# Mutating a nanobody against a HicB-like antitoxin

The target was a HicB-like antitoxin domain-containing protein from Chloroflexota, and the sequence used may be just one domain of it. The site of interest combined a helical stretch, bearing both nonpolar and acidic side chains, with neighbouring strands and loops.

Target sequence: MKYTIIIEKGRESGYVAYAPALKGCVSQGKTKTEALKNIKEAMEAYIEALLEDGLPVPTDVGKDTVELEVAAK

Starting nanobody (VHH): EVQLLESGGGEVQPGGSLRLSCAASGFTFSTWSMSWYRQAPGKQREWVSTISYDGSTYYAESVKGRFTISRDNAKNTLYLQMSSLRAEDTAVYYCAKFRSPAFIFSPEPIVMGYWGQGTLVTVKP

A model of the two together, with the target as the first chain:
Amino acid sequence: MKYTIIIEKGRESGYVAYAPALKGCVSQGKTKTEALKNIKEAMEAYIEALLEDGLPVPTDVGKDTVELEVAAK
Amino acid sequence: EVQLLESGGGEVQPGGSLRLSCAASGFTFSTWSMSWYRQAPGKQREWVSTISYDGSTYYAESVKGRFTISRDNAKNTLYLQMSSLRAEDTAVYYCAKFRSPAFIFSPEPIVMGYWGQGTLVTVKP
Repeated sequence: MKYTIIIEKGRESGYVAYAPALKGCVSQGKTKTEALKNIKEAMEAYIEALLEDGLPVPTDVGKDTVELEVAAK
Repeated sequence: EVQLLESGGGEVQPGGSLRLSCAASGFTFSTWSMSWYRQAPGKQREWVSTISYDGSTYYAESVKGRFTISRDNAKNTLYLQMSSLRAEDTAVYYCAKFRSPAFIFSPEPIVMGYWGQGTLVTVKP
């Protein structure tokens, strides 16, 4: 399965990564590469927990992202 | 074997304070984020607070400003300092450990792999 990941700078240093499709699935790393590795591990644990409980696994199927330019007041 | 043992619950008057403790064993405490949850009679277990392995703290809106989560990695102990207690804070409070050390924060109970037995906090009407 493929998921969209958002990576942003952490509060003090490093990076925070999260998967919008998986509510509350958040990880971090001191580099973008490390944060990606850690969010992948977190997502696998999250999905495993959903499957163990017989719950549906959210996906990004049929979702797109777009950029819009808007005027700021 | 992972063990989480809560203590410090009891009865308190409205506006009072309590400090909860959670003694942890069976894992490398300092590398794991930890959470407090609570469950009032007849209600679902709800997230209260999380402290990540790097010390960052997160709070449910209903307790923000009144509760303080902390940890002592040398003693393998998680804390919850509760102040300005209200009747609605009456619940069994649970210490929880994430399913994976990769999590830093989540209010979702599905991501918790281990739970303590709970300690009862009663705020008198």

Every structure and binding outcome described here was computed, not measured. Residues are numbered sequentially along each chain, not by an antibody numbering scheme.

A script chose the mutations and made each on the current lead, the best design up to that point. The first lead was the starting nanobody, which could not be placed reliably on the target.

## The CDR2 loop and position 102 of CDR3

The first candidate changed the nanobody's tyrosine 58 to tryptophan, in CDR2, where the tyrosine had no established partner. Against the current lead, the mutation was predicted to leave binding about the same, and it was not kept. The larger ring only grazed the target's Arg11, probably too lightly to matter.

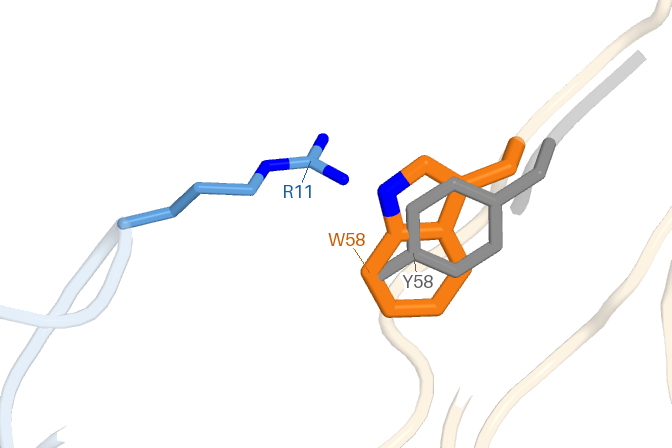
Tyrosine 58 to tryptophan, with the old side chain in gray, the new one in orange and the target's Arg11 in blue. Throughout, dashed lines are the polar contacts of just the one model drawn; the description keeps to bonds found in a majority of the models.

Next came alanine 102 to asparagine in CDR3, replacing a methyl group of unknown contacts with a polar amide. With this mutation introduced, predicted affinity fell. The complex remained uncertain, so no particular contact could be blamed.

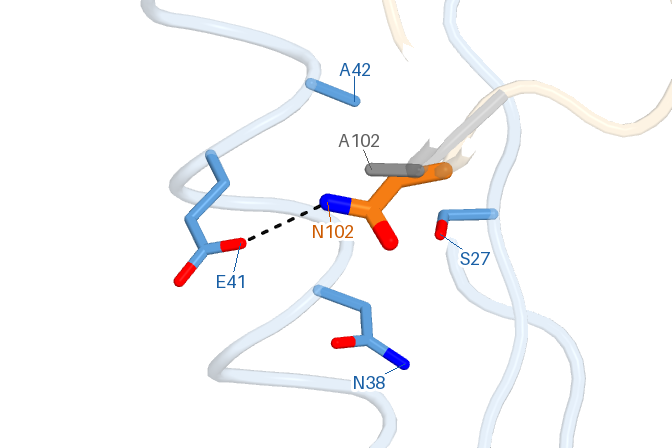
Alanine 102 to asparagine, with the target's Ser27, Asn38, Glu41 and Ala42.

Changing aspartate 54 to leucine traded a CDR2 charge, with no known partner, for a hydrophobic branch. Modelled binding resembled that of the current lead. The nanobody still had no dependable position on the target.

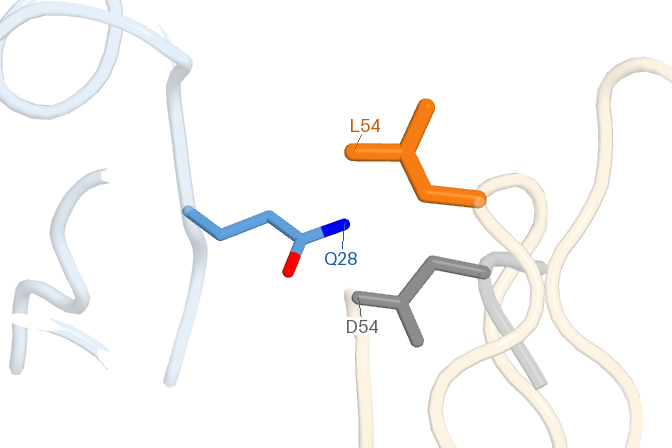
Aspartate 54 to leucine, with the target's Gln28.

Back in CDR3, alanine 102 to phenylalanine put a large ring in place of the methyl group. Computed affinity was similar to the lead's. The binding mode stayed unresolved, suggesting that nonpolar bulk here was not enough to anchor the loop.

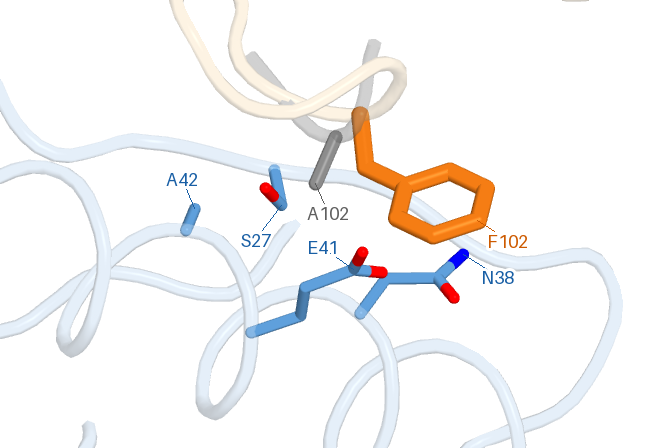
Alanine 102 to phenylalanine, with the target's Ser27, Asn38, Glu41 and Ala42.

Serine 56 to glycine removed a CDR2 hydroxyl of unknown role and gave the backbone more freedom. This was predicted to leave binding essentially unchanged. No trustworthy contacts emerged.

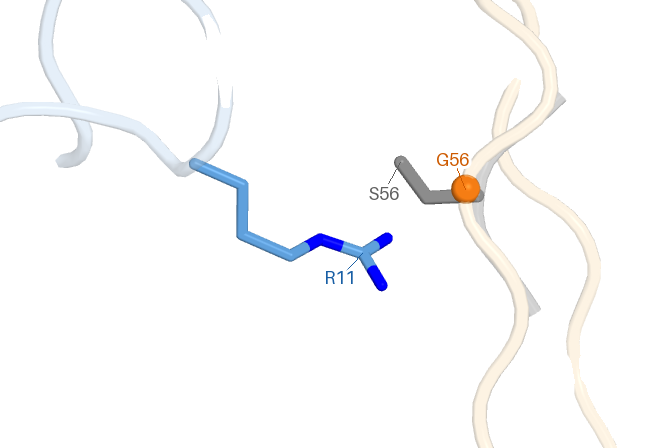
Serine 56 to glycine, with the target's Arg11.

Nearby, tyrosine 58 to glutamine exchanged the aromatic ring for a flexible polar chain. Expected affinity held steady, and the nanobody's placement was still in doubt.

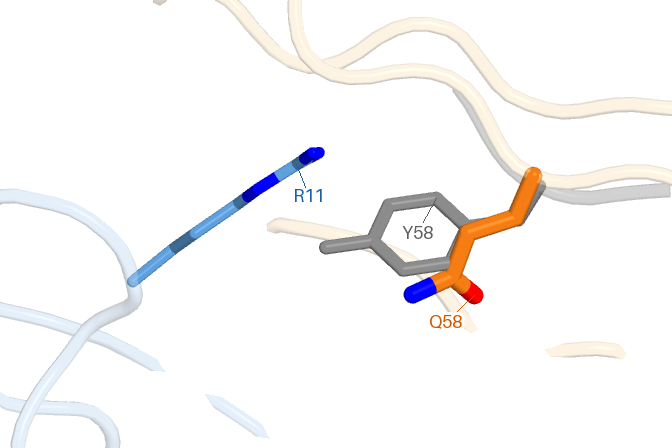
Tyrosine 58 to glutamine, with the target's Arg11.

Alanine 102 to histidine brought a polar ring into CDR3. Predicted binding was close to that of the current lead, again without a settled complex. Since histidine and phenylalanine were both tolerated, size alone seemed unlikely to explain the loss with asparagine.

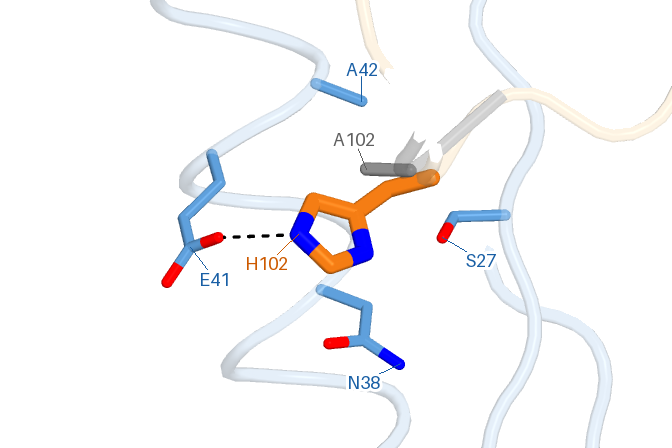
Alanine 102 to histidine, with the target's Ser27, Asn38, Glu41 and Ala42.

## Along CDR3 and back to CDR2

The next candidate changed phenylalanine 103 to tryptophan, enlarging a CDR3 ring whose partners were undefined. Its computed affinity was lower than the lead's. The bigger ring may have been harder to accommodate, but there was no reliable structure to confirm that.

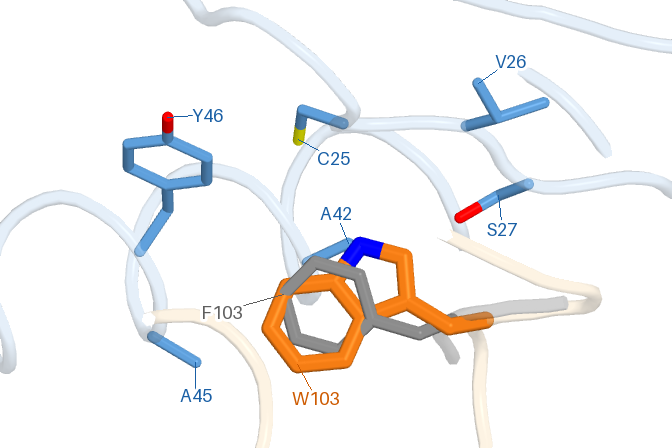
Phenylalanine 103 to tryptophan, with the target's Cys25, Val26, Ser27, Ala42, Ala45 and Tyr46.

Arginine 99 to leucine removed a positive charge, also without a known partner, near the start of CDR3. The nanobody was predicted to bind about as well as before. Its orientation remained too uncertain to show what either side chain did.

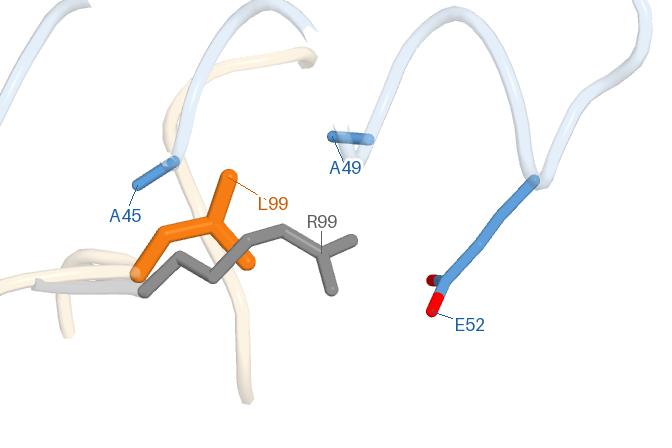
Arginine 99 to leucine, with the target's Ala45, Ala49 and Glu52.

In CDR2, tyrosine 58 to aspartate replaced the ring with a short acidic group. Modelled affinity hardly moved, and no clear interface appeared. Aromatic, polar and charged replacements had now fared alike, suggesting that this position mattered little in the starting design.

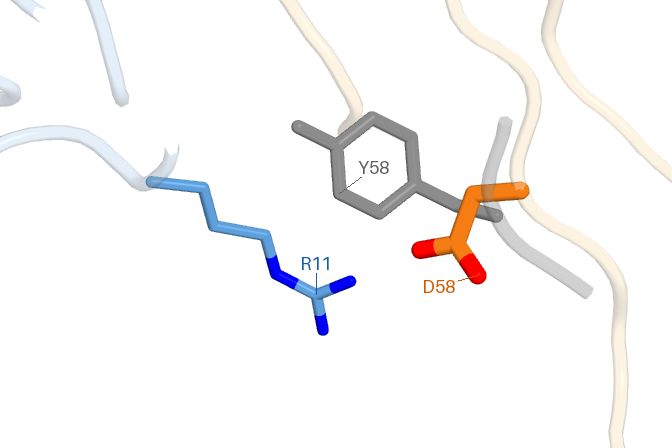
Tyrosine 58 to aspartate, with the target's Arg11.

Aspartate 54 to glycine removed that CDR2 side chain altogether. Predicted binding roughly matched the lead's, with the placement still ambiguous. Together with the leucine result, this implied that the charge was contributing little.

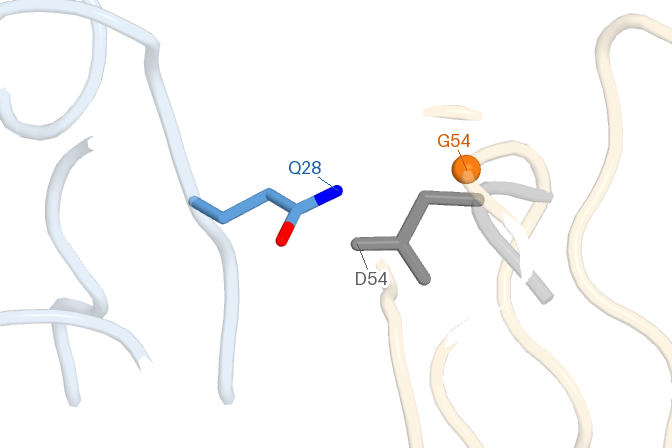
Aspartate 54 to glycine, with the target's Gln28.

Late in CDR3, valine 111 to tyrosine swapped a compact side chain of undetermined contacts for a long aromatic one. Expected affinity was lower, so the starting design remained the lead. Crowding was a possible cause, though the complex was too poorly defined to tell.

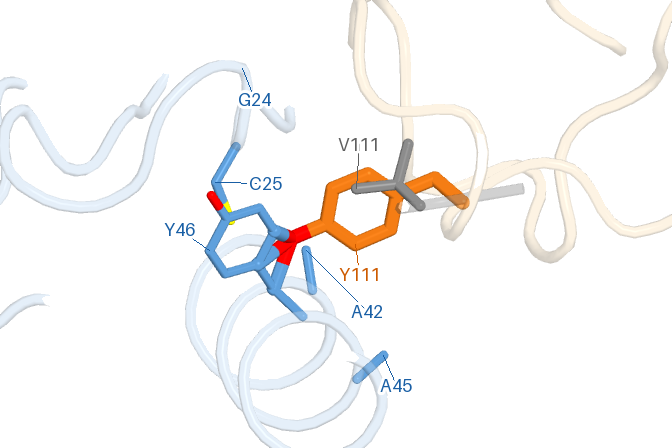
Valine 111 to tyrosine, with the target's Gly24, Cys25, Ala42, Ala45 and Tyr46.

## CDR3 positions 104 and 108

In the middle of CDR3, isoleucine 104 to tyrosine replaced another branched residue that had no assignable contacts. Against the current lead, this was predicted to make a far better binder, and the candidate became the new lead.

The nanobody now had a well-defined position. Its Tyr104 lay against the target's Val26, Ser27 and Gln28, and its backbone hydrogen-bonded to the backbone of Val26. Isoleucine has the same backbone groups, so tyrosine's advantage probably came from its flat ring, which could rest along the target strand and hold the two backbones in register.

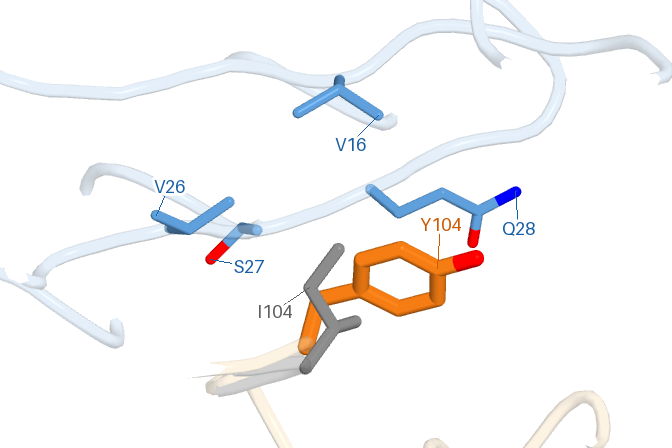
Isoleucine 104 to tyrosine, with the target's Val16, Val26, Ser27 and Gln28.

On that lead, glutamate 108 to asparagine altered a residue that leaned against the target's Lys23 and formed a salt bridge with it. With the mutation in place, computed affinity dropped, and the glutamate was retained. Asn108 made hydrogen bonds to the target's Lys23 backbone and to its Tyr46. These apparently did not repay the loss of the charge pair and the longer side chain's packing.

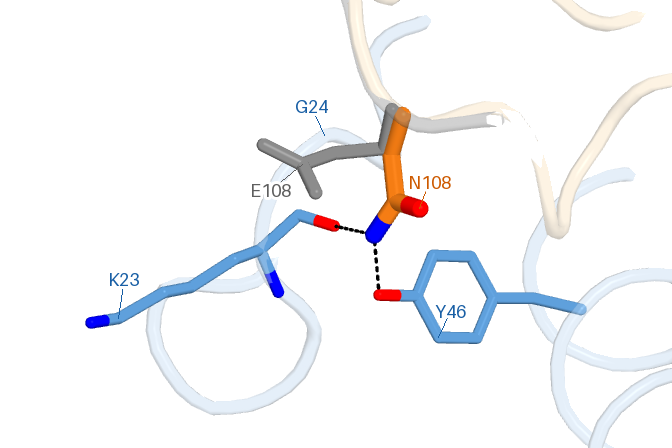
Glutamate 108 to asparagine, with the target's Lys23, Gly24 and Tyr46.

## The aromatic residues at 58 and 105

Tyrosine 58 to tryptophan then came up again, this time in a lead whose Tyr58 rested against the target's Arg11. Predicted binding surpassed that of the current lead, and Trp58 was carried forward alongside Tyr104.

The tryptophan kept no consistent contact with the target, so the contacts did not explain the gain. The same mutation had been neutral in the starting design, a reminder that an outcome can depend on the rest of the sequence.

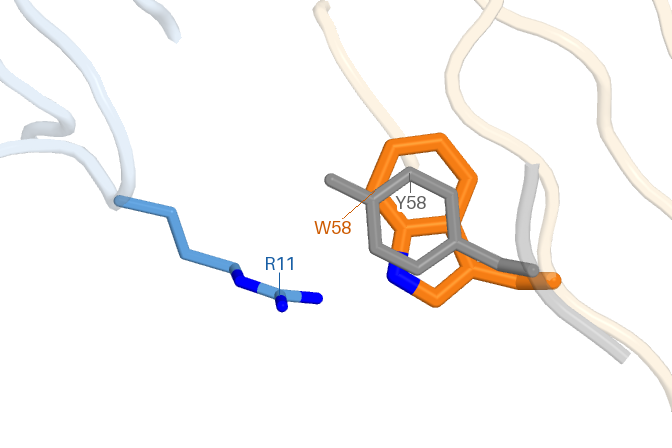
Tyrosine 58 to tryptophan, shown with the target's Arg11.

Phenylalanine 105 to tryptophan enlarged a CDR3 ring that only brushed the target's Gly24 and Val26. Modelled affinity was higher, and this candidate took over as the lead. Trp105 packed against the target's Val26, suggesting that the broader ring covered nonpolar surface that phenylalanine had scarcely reached.

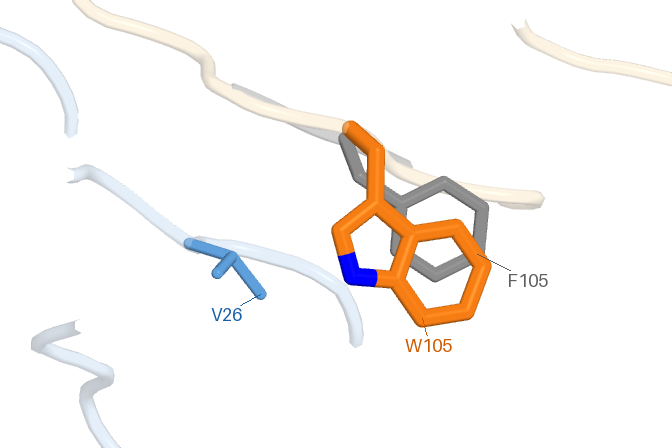
Phenylalanine 105 to tryptophan, with the target's Val26.

Tryptophan 105 to alanine then substituted a methyl group for the ring lying on the target's Val26. This was predicted to make a far poorer binder, and the tryptophan stayed. Ala105 made only glancing contact with the target's Gly24 and Val26. Both mutations at this position fitted the idea that it needed a large side chain to cover the valine.

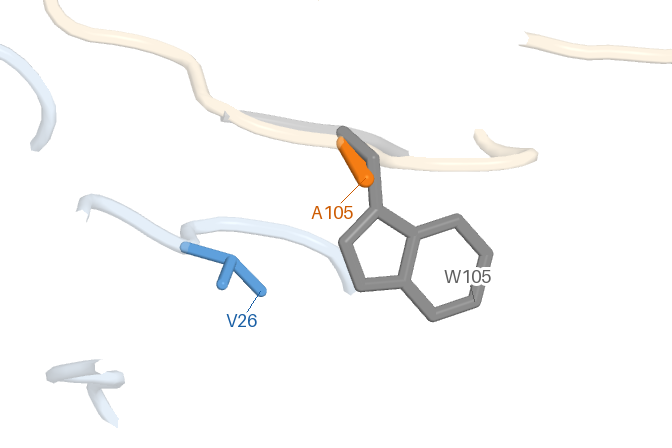
Tryptophan 105 to alanine, with the target's Val26.

## The whole interface

The best design carried three mutations: tyrosine 58 to tryptophan, isoleucine 104 to tyrosine and phenylalanine 105 to tryptophan. It was predicted to bind far better than the starting nanobody, through a confidently modelled interface.

Final sequence: EVQLLESGGGEVQPGGSLRLSCAASGFTFSTWSMSWYRQAPGKQREWVSTISYDGSTWYAESVKGRFTISRDNAKNTLYLQMSSLRAEDTAVYYCAKFRSPAFYWSPEPIVMGYWGQGTLVTVKP

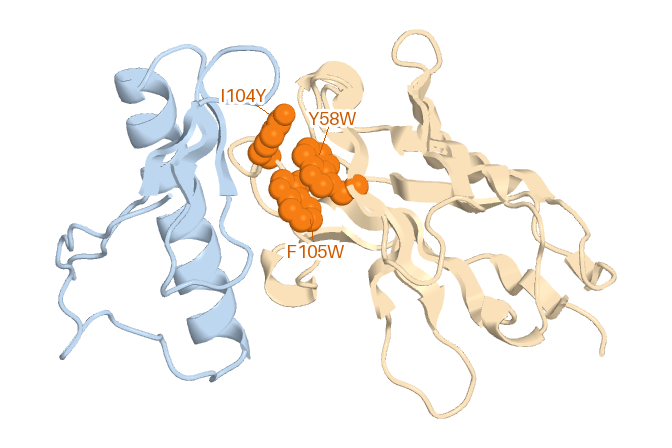
The final complex, with the target in pale blue, the nanobody in pale orange and the mutated side chains as orange spheres.

The predictions favored a binder whose CDR3 engaged both strand and helix. On the strand side, the strongest evidence was for aromatic residues at binder positions 104 and 105. Tyr104 paired its backbone with the target's Val26 while packing against Val16 and Val26 through Gln28, and Trp105 added further cover over Val26. From CDR2, Tyr53, which was never varied, hydrogen-bonded to the target's Gln28.

On the helix side, the contacts were mostly made by nonpolar binder residues. Ala102 sat against the target's Asn38, Glu41 and Ala42, and Phe103 against its Cys25, Ala42, Ala45 and Tyr46. The binder's Ile110 and Val111 also met the target's Tyr46, with Ile110 extending to its Ala49 and Leu50.

Around this core, the binder's Ser106 hydrogen-bonded to the backbone of the target's Gly24, while Glu108 and Arg99 formed salt bridges with the target's Lys23 and Glu52, respectively. Of those three binder residues, only Glu108 was tested in a well-defined complex, where the acid was preferred to asparagine. Tryptophan was favored at binder position 58 once Tyr104 was present, for reasons that stayed unclear.

The predictions argued against shrinking binder position 105 or giving up the glutamate at 108. They also disfavored asparagine at 102, tryptophan at 103 and tyrosine at 111, although those were tried only before the nanobody had a settled position. Overall, they favored broad aromatic rings along the target's strand, the existing nonpolar side chains against its helix, and a negative charge beside its Lys23.